Researcher: A lone histidine sits on a strand in the binding site of our target, bacterial ferrous iron transport protein A.

The target sequence: MKTLNDLTKGQTARISCYLPRFTAARRLMELGLMPGTLVRFVKAAPLGDPIALEVDGRHLSLRRVDAAQINVQSV

The starting 73-residue minibinder: SSSSDYLIKPEEIFDLLEIVFKMEDEEARKAGIKKVVELAKSIEGFQFVGFTPEELIEYLEEQSEEYRERILN

The two are predicted to dock like this:
Amino acid sequence: MKTLNDLTKGQTARISCYLPRFTAARRLMELGLMPGTLVRFVKAAPLGDPIALEVDGRHLSLRRVDAAQINVQSV
Amino acid sequence: SSSSDYLIKPEEIFDLLEIVFKMEDEEARKAGIKKVVELAKSIEGFQFVGFTPEELIEYLEEQSEEYRERILN
């Protein structure tokens, strides 16, 4: 497991770190996507992008290009 | 409508988009996309991240045309 973009239906992973040069990292962390946070894959949009993730009881729709910048660990 | 309006679960937003993408009339699809986006804004605990409102509508409209070309063709 490498990034949030690698999650599929039913999978949960823990954020380990953000890749360098990811300019949206601060905004996503302000929304609760901190290192150490559990994220669950919910569903993909009809063409597979963006994806819907559940974090701390909230749902966030995130583009796959951004999800690929967020490293995760399997849980 | 009732005071509890038809509450849509966050996970259903993308299902609604697929229903809209299947509509044959282009203007109906565009109107439907706007309605789904407005519905999503009304759901506490759901956010589209990384889009301005205008970018989101344009992106979904482009996705709908690609969906129809690739999936429904």

Modeller: Every structure and outcome here is predicted, and none is measured. Each candidate mutates the template, our best binder so far.

Researcher: Would you expect glutamate in place of Gly45, threonine in place of Phe48 and valine in place of Tyr59 to destabilise the complex?

Modeller: Yes, it is likely destabilised. Loop position 45 keeps its backbone hydrogen bond to target His59, but strand residue 48 now only grazes target Ser61. In helix 4, valine loses tyrosine's hold on target Asp49 and Pro50. Removing two rings may leave the interface underpacked.

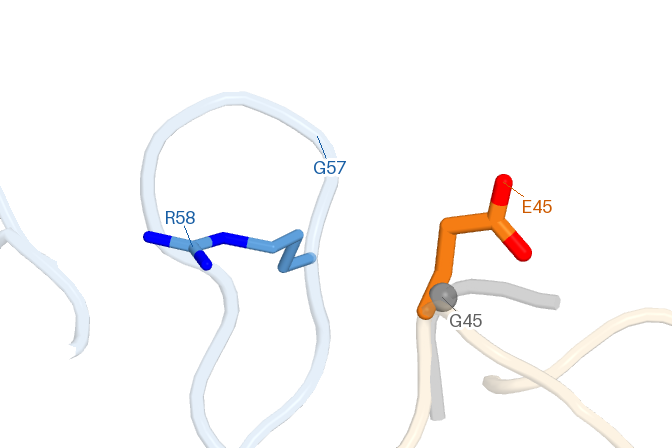
Glutamate in place of Gly45 near target Gly57 and Arg58, with the old side chain gray, the new orange and target residues blue. In every panel, a dashed line is a polar contact in that particular model; some don't hold up in repeat predictions, and the text doesn't count them.

Researcher: Can a candidate with proline in place of Asp15, asparagine in place of Glu66 and valine in place of Arg70 out-bind the template?

Modeller: No, it is predicted to fall far short, with no reliable placement. In the template, Asp15 forms a salt bridge with target Lys43, while Glu66 and, marginally, Arg70 meet target Leu47. Proline removes that charge pair and may distort helix 2.

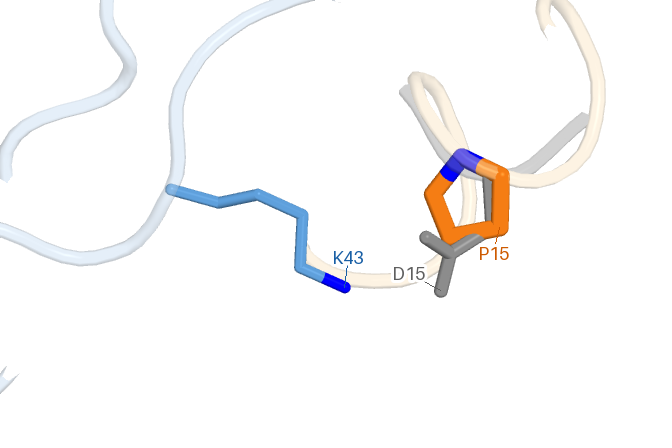
Proline in place of Asp15, overlaid on the template's pose beside target Lys43.

Researcher: Were the binder to carry tryptophan in place of Phe14 and leucine in place of Val49, how would it fare?

Modeller: Likely far worse, without a credible docked structure. Phe14, on helix 2, nestles among target Lys43, Ala44, Ala45, Pro50, Ile51 and Ala52. Loop residue Val49 meets target Leu28, Leu31, Leu60 and Leu62. Either hollow may be too snug for extra bulk.

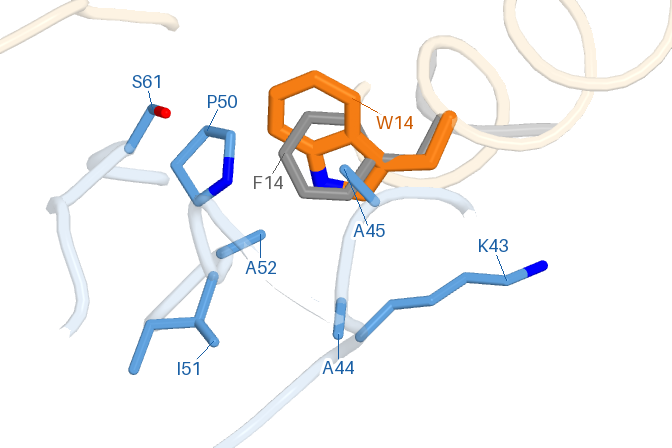
Tryptophan in place of Phe14 among target Lys43, Ala45, Pro50 and Ala52.

Researcher: Would valine in place of Phe14, tyrosine in place of Asp15 and glutamine in place of Phe46 destabilise the complex?

Modeller: Yes, likely severely, and its geometry is uncertain. The mutations remove the nestled ring, the salt bridge and the strand's ring against target His59 all at once, so their costs cannot be separated.

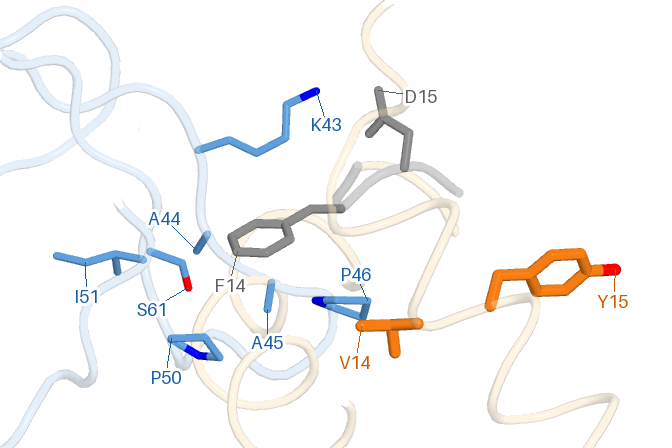
Valine in place of Phe14 and tyrosine in place of Asp15, overlaid on the template's pose near target Lys43 and Pro50.

Researcher: Can tyrosine in place of Phe14, serine in place of Val49 and valine in place of Glu66 beat the template?

Modeller: No, predicted binding falls far short, and no dependable arrangement emerges. Burying hydroxyls in two largely nonpolar patches could be costly, and valine is a poorer helix former than the glutamate beside target Leu47.

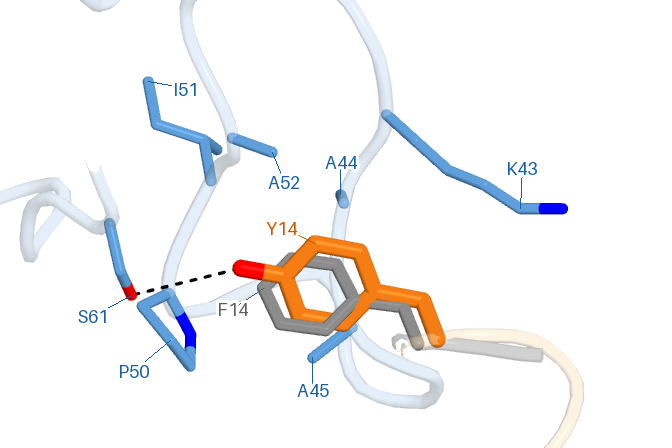
Tyrosine in place of Phe14 among target Ala44, Ala45, Ile51 and Ala52.

Researcher: How would the binder fare with alanine in place of Phe14 and serine in place of Glu18?

Modeller: Likely worse. Alanine reaches only target Lys43, probably leaving the hollow empty, and serine, a helical turn along, hardly reaches target Pro46, where glutamate rested.

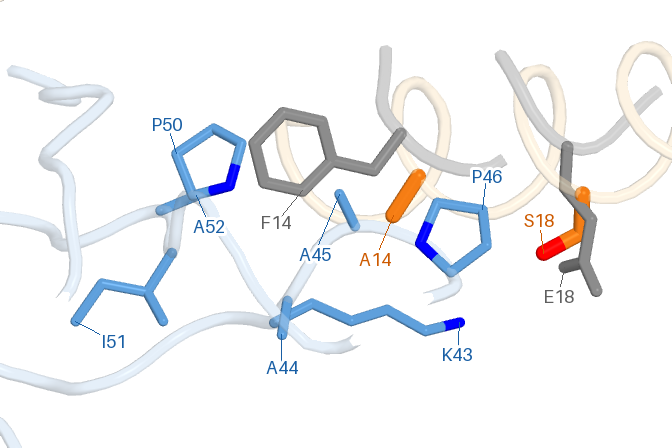
Alanine in place of Phe14 and serine in place of Glu18 near target Lys43 and Pro46.

Researcher: Would you expect glutamate in place of Ile19, methionine in place of Gln47 and tyrosine in place of Phe51 to destabilise the complex?

Modeller: No, it is likely stabilised, and this becomes the template. Methionine keeps the strand's backbone bonds to target His59 and Ser61 and adds nonpolar contact with target Leu31. Loop position 51, which met only target Arg63, now also hydrogen-bonds to target Ser61 and touches target Leu62. Either gain could help. Position 19 makes no lasting contact before or after.

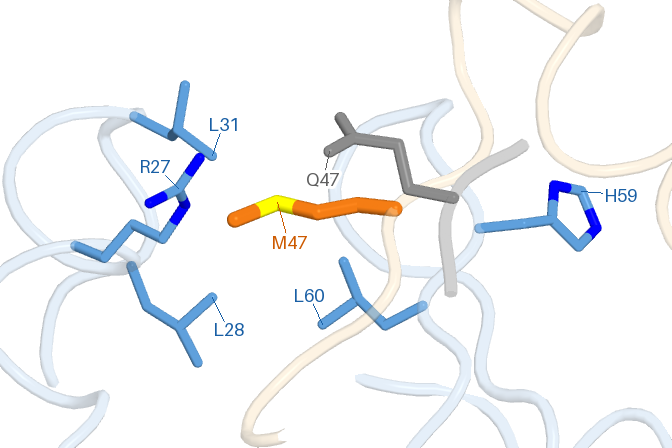
Methionine in place of Gln47 near target Leu31, His59 and Leu60.

Researcher: Can a candidate with leucine in place of Phe46, valine in place of Met47 and asparagine in place of Tyr51 out-bind this template?

Modeller: No, it likely falls far short. Leucine retains target His59 but loses target Ser61, valine loses target Leu60, and asparagine merely brushes target Arg63. Together, the shorter side chains seem to cover too little surface.

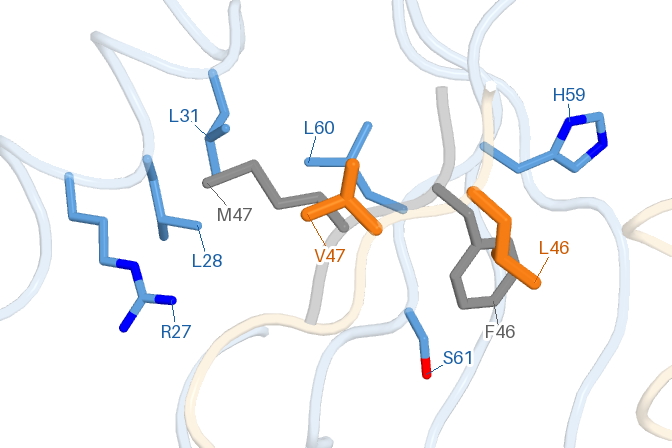
Valine in place of Met47 and leucine in place of Phe46 near target Leu31 and His59.

Researcher: Were it to carry alanine in place of Phe46 and isoleucine in place of Met47, how would it fare?

Modeller: Likely far worse. Alanine scarcely reaches target His59, while isoleucine loses the backbone bond to that histidine and the contact with target Leu31. Binder Tyr51 also releases target Ser61, suggesting a loosened strand pairing.

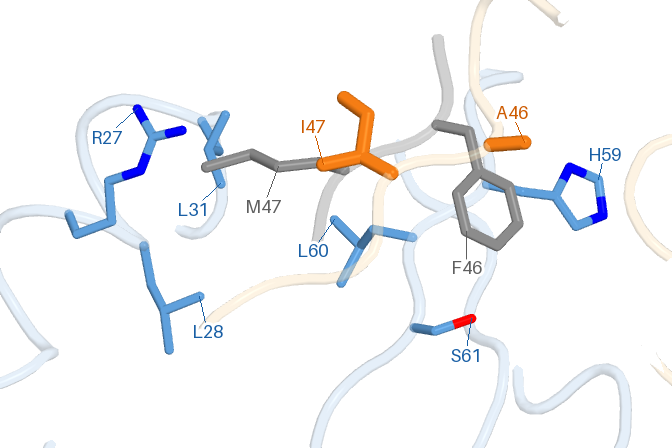
Isoleucine in place of Met47 and alanine in place of Phe46 near target Leu31 and His59.

Researcher: Would leucine in place of Ile13, alanine in place of Val49 and leucine in place of Tyr59 destabilise the complex?

Modeller: Yes, likely by a lot. Alanine cannot reach target Phe22 and Leu28 as valine does, and leucine at 59 lacks a hydroxyl for target Asp49. Both losses plausibly matter, while position 13 stays off the interface.

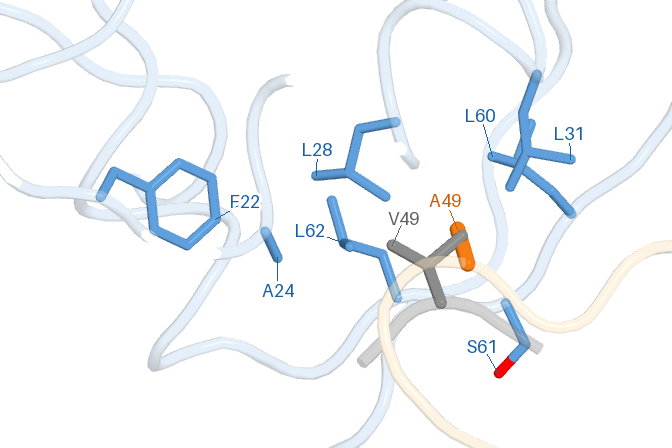
Alanine in place of Val49 among target Phe22, Leu28, Leu60 and Leu62.

Researcher: Can glutamine in place of Gly45, leucine in place of Phe48 and glutamine in place of Tyr67 beat the template?

Modeller: No, predicted binding falls short. Contacts at 45 and 48 are unchanged, but position 67 loses target Pro46 and binder Glu66 loses target Leu47. Aromatic rings stack well on proline, so tyrosine may be missed.

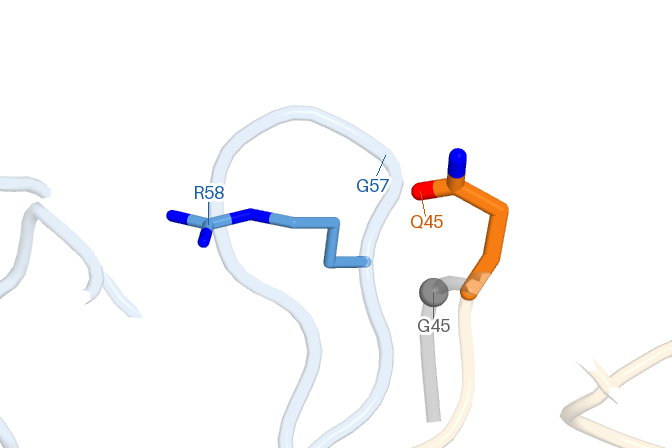
Glutamine in place of Gly45 near target Gly57 and Arg58.

Researcher: How would the binder fare with serine in place of Phe46, glutamate in place of Tyr51 and valine in place of Ile71?

Modeller: Likely far worse. Serine leaves target His59 and Ser61, and valine loses a faint touch on target Leu47. Glutamate trades tyrosine's hydrogen bonds and broader packing for a salt bridge to target Arg63, apparently too little compensation.

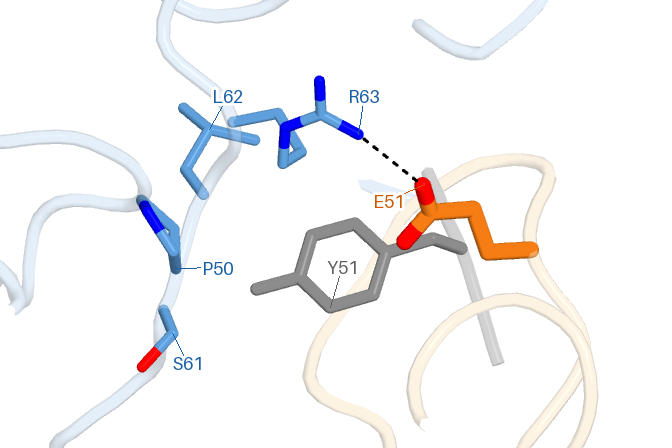
Glutamate in place of Tyr51 near target Ser61, Leu62 and Arg63.

Researcher: Would you expect tyrosine in place of Gln63 and lysine in place of Glu66 to destabilise the complex?

Modeller: Yes, likely greatly, leaving no trustworthy pose. Both original helix 4 residues lie against target Leu47, and Gln63 hydrogen-bonds to target Asp49's backbone. Added bulk or reversed charge might spoil that fit.

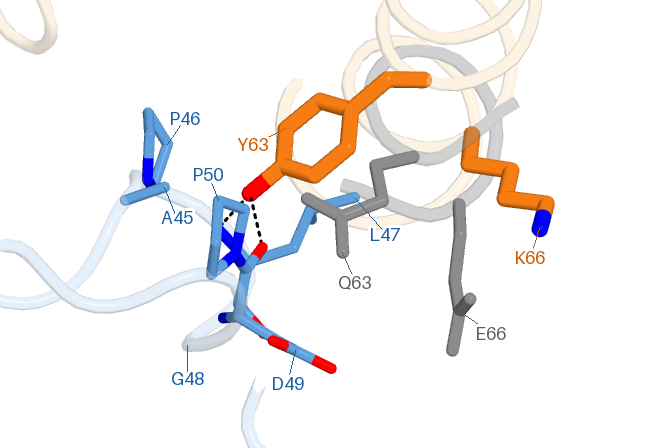
Tyrosine in place of Gln63 and lysine in place of Glu66 near target Leu47 and Asp49.

Researcher: Can a candidate with arginine in place of Lys35, phenylalanine in place of Leu60 and tyrosine in place of Ile71 out-bind the template?

Modeller: Yes, it is predicted to, and it becomes the template. From helix 4, phenylalanine rests on target Pro50, which leucine only skimmed. Position 35 remains off the interface, and 71 still just grazes target Leu47. The ring may help, but binder Tyr51 loses its hydrogen bonds to target Ser61, so contacts explain the gain only partly.

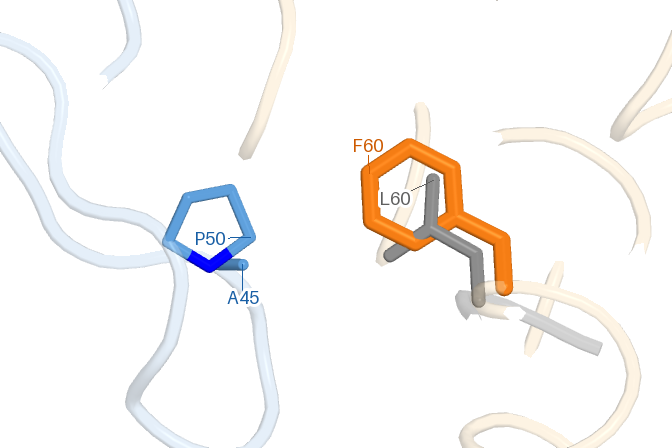
Phenylalanine in place of binder Leu60 near target Ala45 and Pro50.

Researcher: Were the binder to carry leucine in place of Phe46 and aspartate in place of Gly50, how would it fare?

Modeller: Likely better, and both mutations join the template. Glycine hardly met the target, whereas aspartate in this loop forms a salt bridge with target Arg27 and a backbone hydrogen bond to target Arg63. That probably outweighs the nearby negative charge of target Asp66 and leucine's thinner contact with target His59.

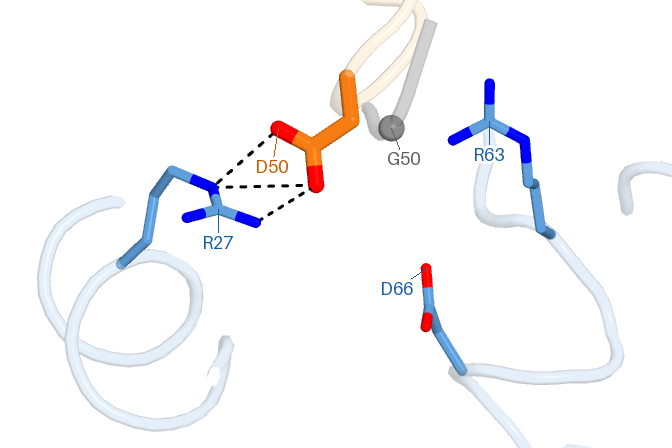
Aspartate in place of Gly50 near target Arg27, Arg63 and Asp66.

Researcher: Would valine in place of Phe14, isoleucine in place of Met47 and leucine in place of Val49 destabilise the complex?

Modeller: Yes, likely severely, and the binder cannot be placed with confidence. The originals fit the hollow by target Ala52 and the patch around target Leu31. All three replacements are hydrophobic, so shape appears to matter too.

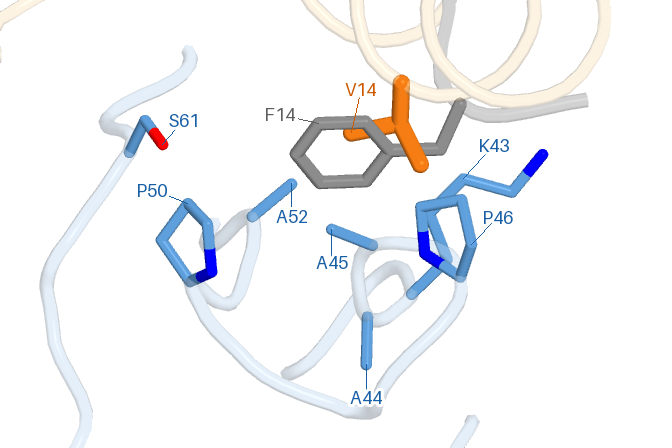
Valine in place of Phe14 near target Lys43, Ala45 and Ala52.

Researcher: Can glutamate in place of Tyr51 and methionine in place of Glu66 beat the template?

Modeller: No, predicted binding falls far short. Methionine still meets target Leu47, and glutamate replaces tyrosine's packing and hydrogen bond on target Arg63 with a salt bridge. However, binder Val49 and Asp50 lose their backbone bonds to the target, suggesting a displaced loop.

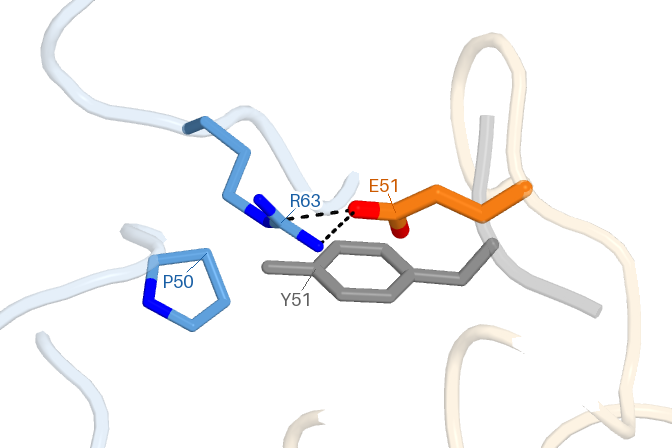
Glutamate in place of Tyr51 near target Pro50 and Arg63.

Researcher: How would the binder fare with tyrosine in place of Phe48 and arginine in place of Val49?

Modeller: Likely far worse. Tyrosine loses target Pro50, and arginine abandons target Leu31 and Leu62, probably because a long, charged side chain suits them poorly. The binder shifts, breaking its backbone bonds to target His59 and Ser61.

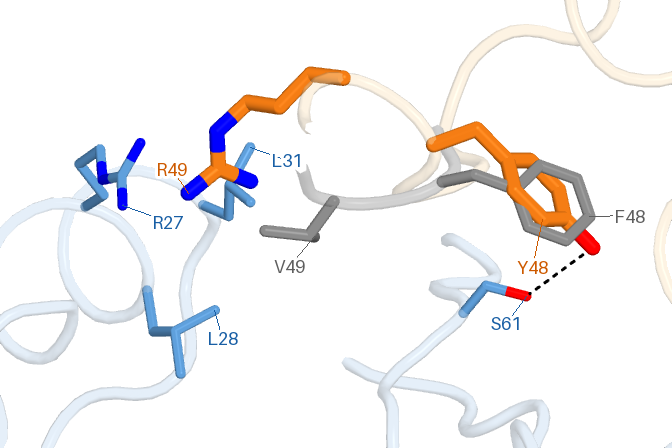
Arginine in place of Val49 and tyrosine in place of Phe48 near target Leu31 and Ser61, with the template overlaid on the new pose.

Researcher: Which design is best overall?

Modeller: The template carrying Glu19, Arg35, Leu46, Met47, Asp50, Tyr51, Phe60 and Tyr71. It is predicted to bind far better than the start, with a confidently modelled interface.

Its sequence: SSSSDYLIKPEEIFDLLEEVFKMEDEEARKAGIKRVVELAKSIEGLMFVDYTPEELIEYFEEQSEEYRERYLN

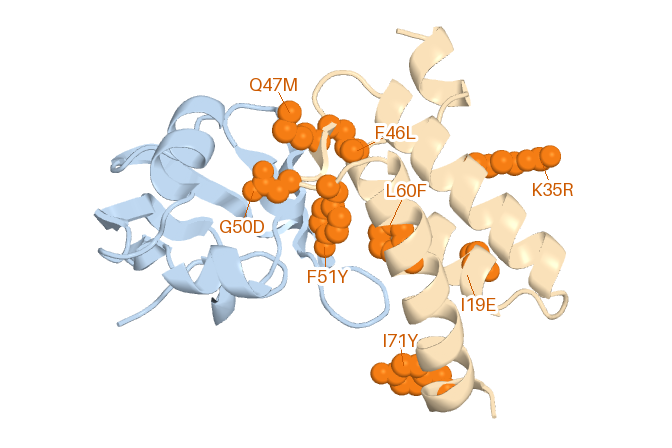
The final complex, with the target pale blue, the binder pale orange and side chains that differ from the start as orange spheres.

Researcher: What does this target want from a binder?

Modeller: The predictions favor backbone pairing from binder positions 45, 47 and 49 to target His59 and Ser61, with methionine at 47 and valine at 49 against the target's leucines. They favor phenylalanine at 14 in the alanine-lined hollow, aspartates at 15 and 50 facing target Lys43 and Arg27, and tyrosine at 51 beside target Arg63. Binder Tyr59, Gln63, Glu66 and Tyr67 cradle the target's loop from Pro46 to Asp49, while position 46 can accept leucine.

Because the mutations come in groups, individual preferences are inferences. With that caution, the predictions argue against resizing 14 or 49 or making them polar, beta-branched residues at 47, glutamate at 51, proline in helix 2, and removing the tyrosines at 59 and 67.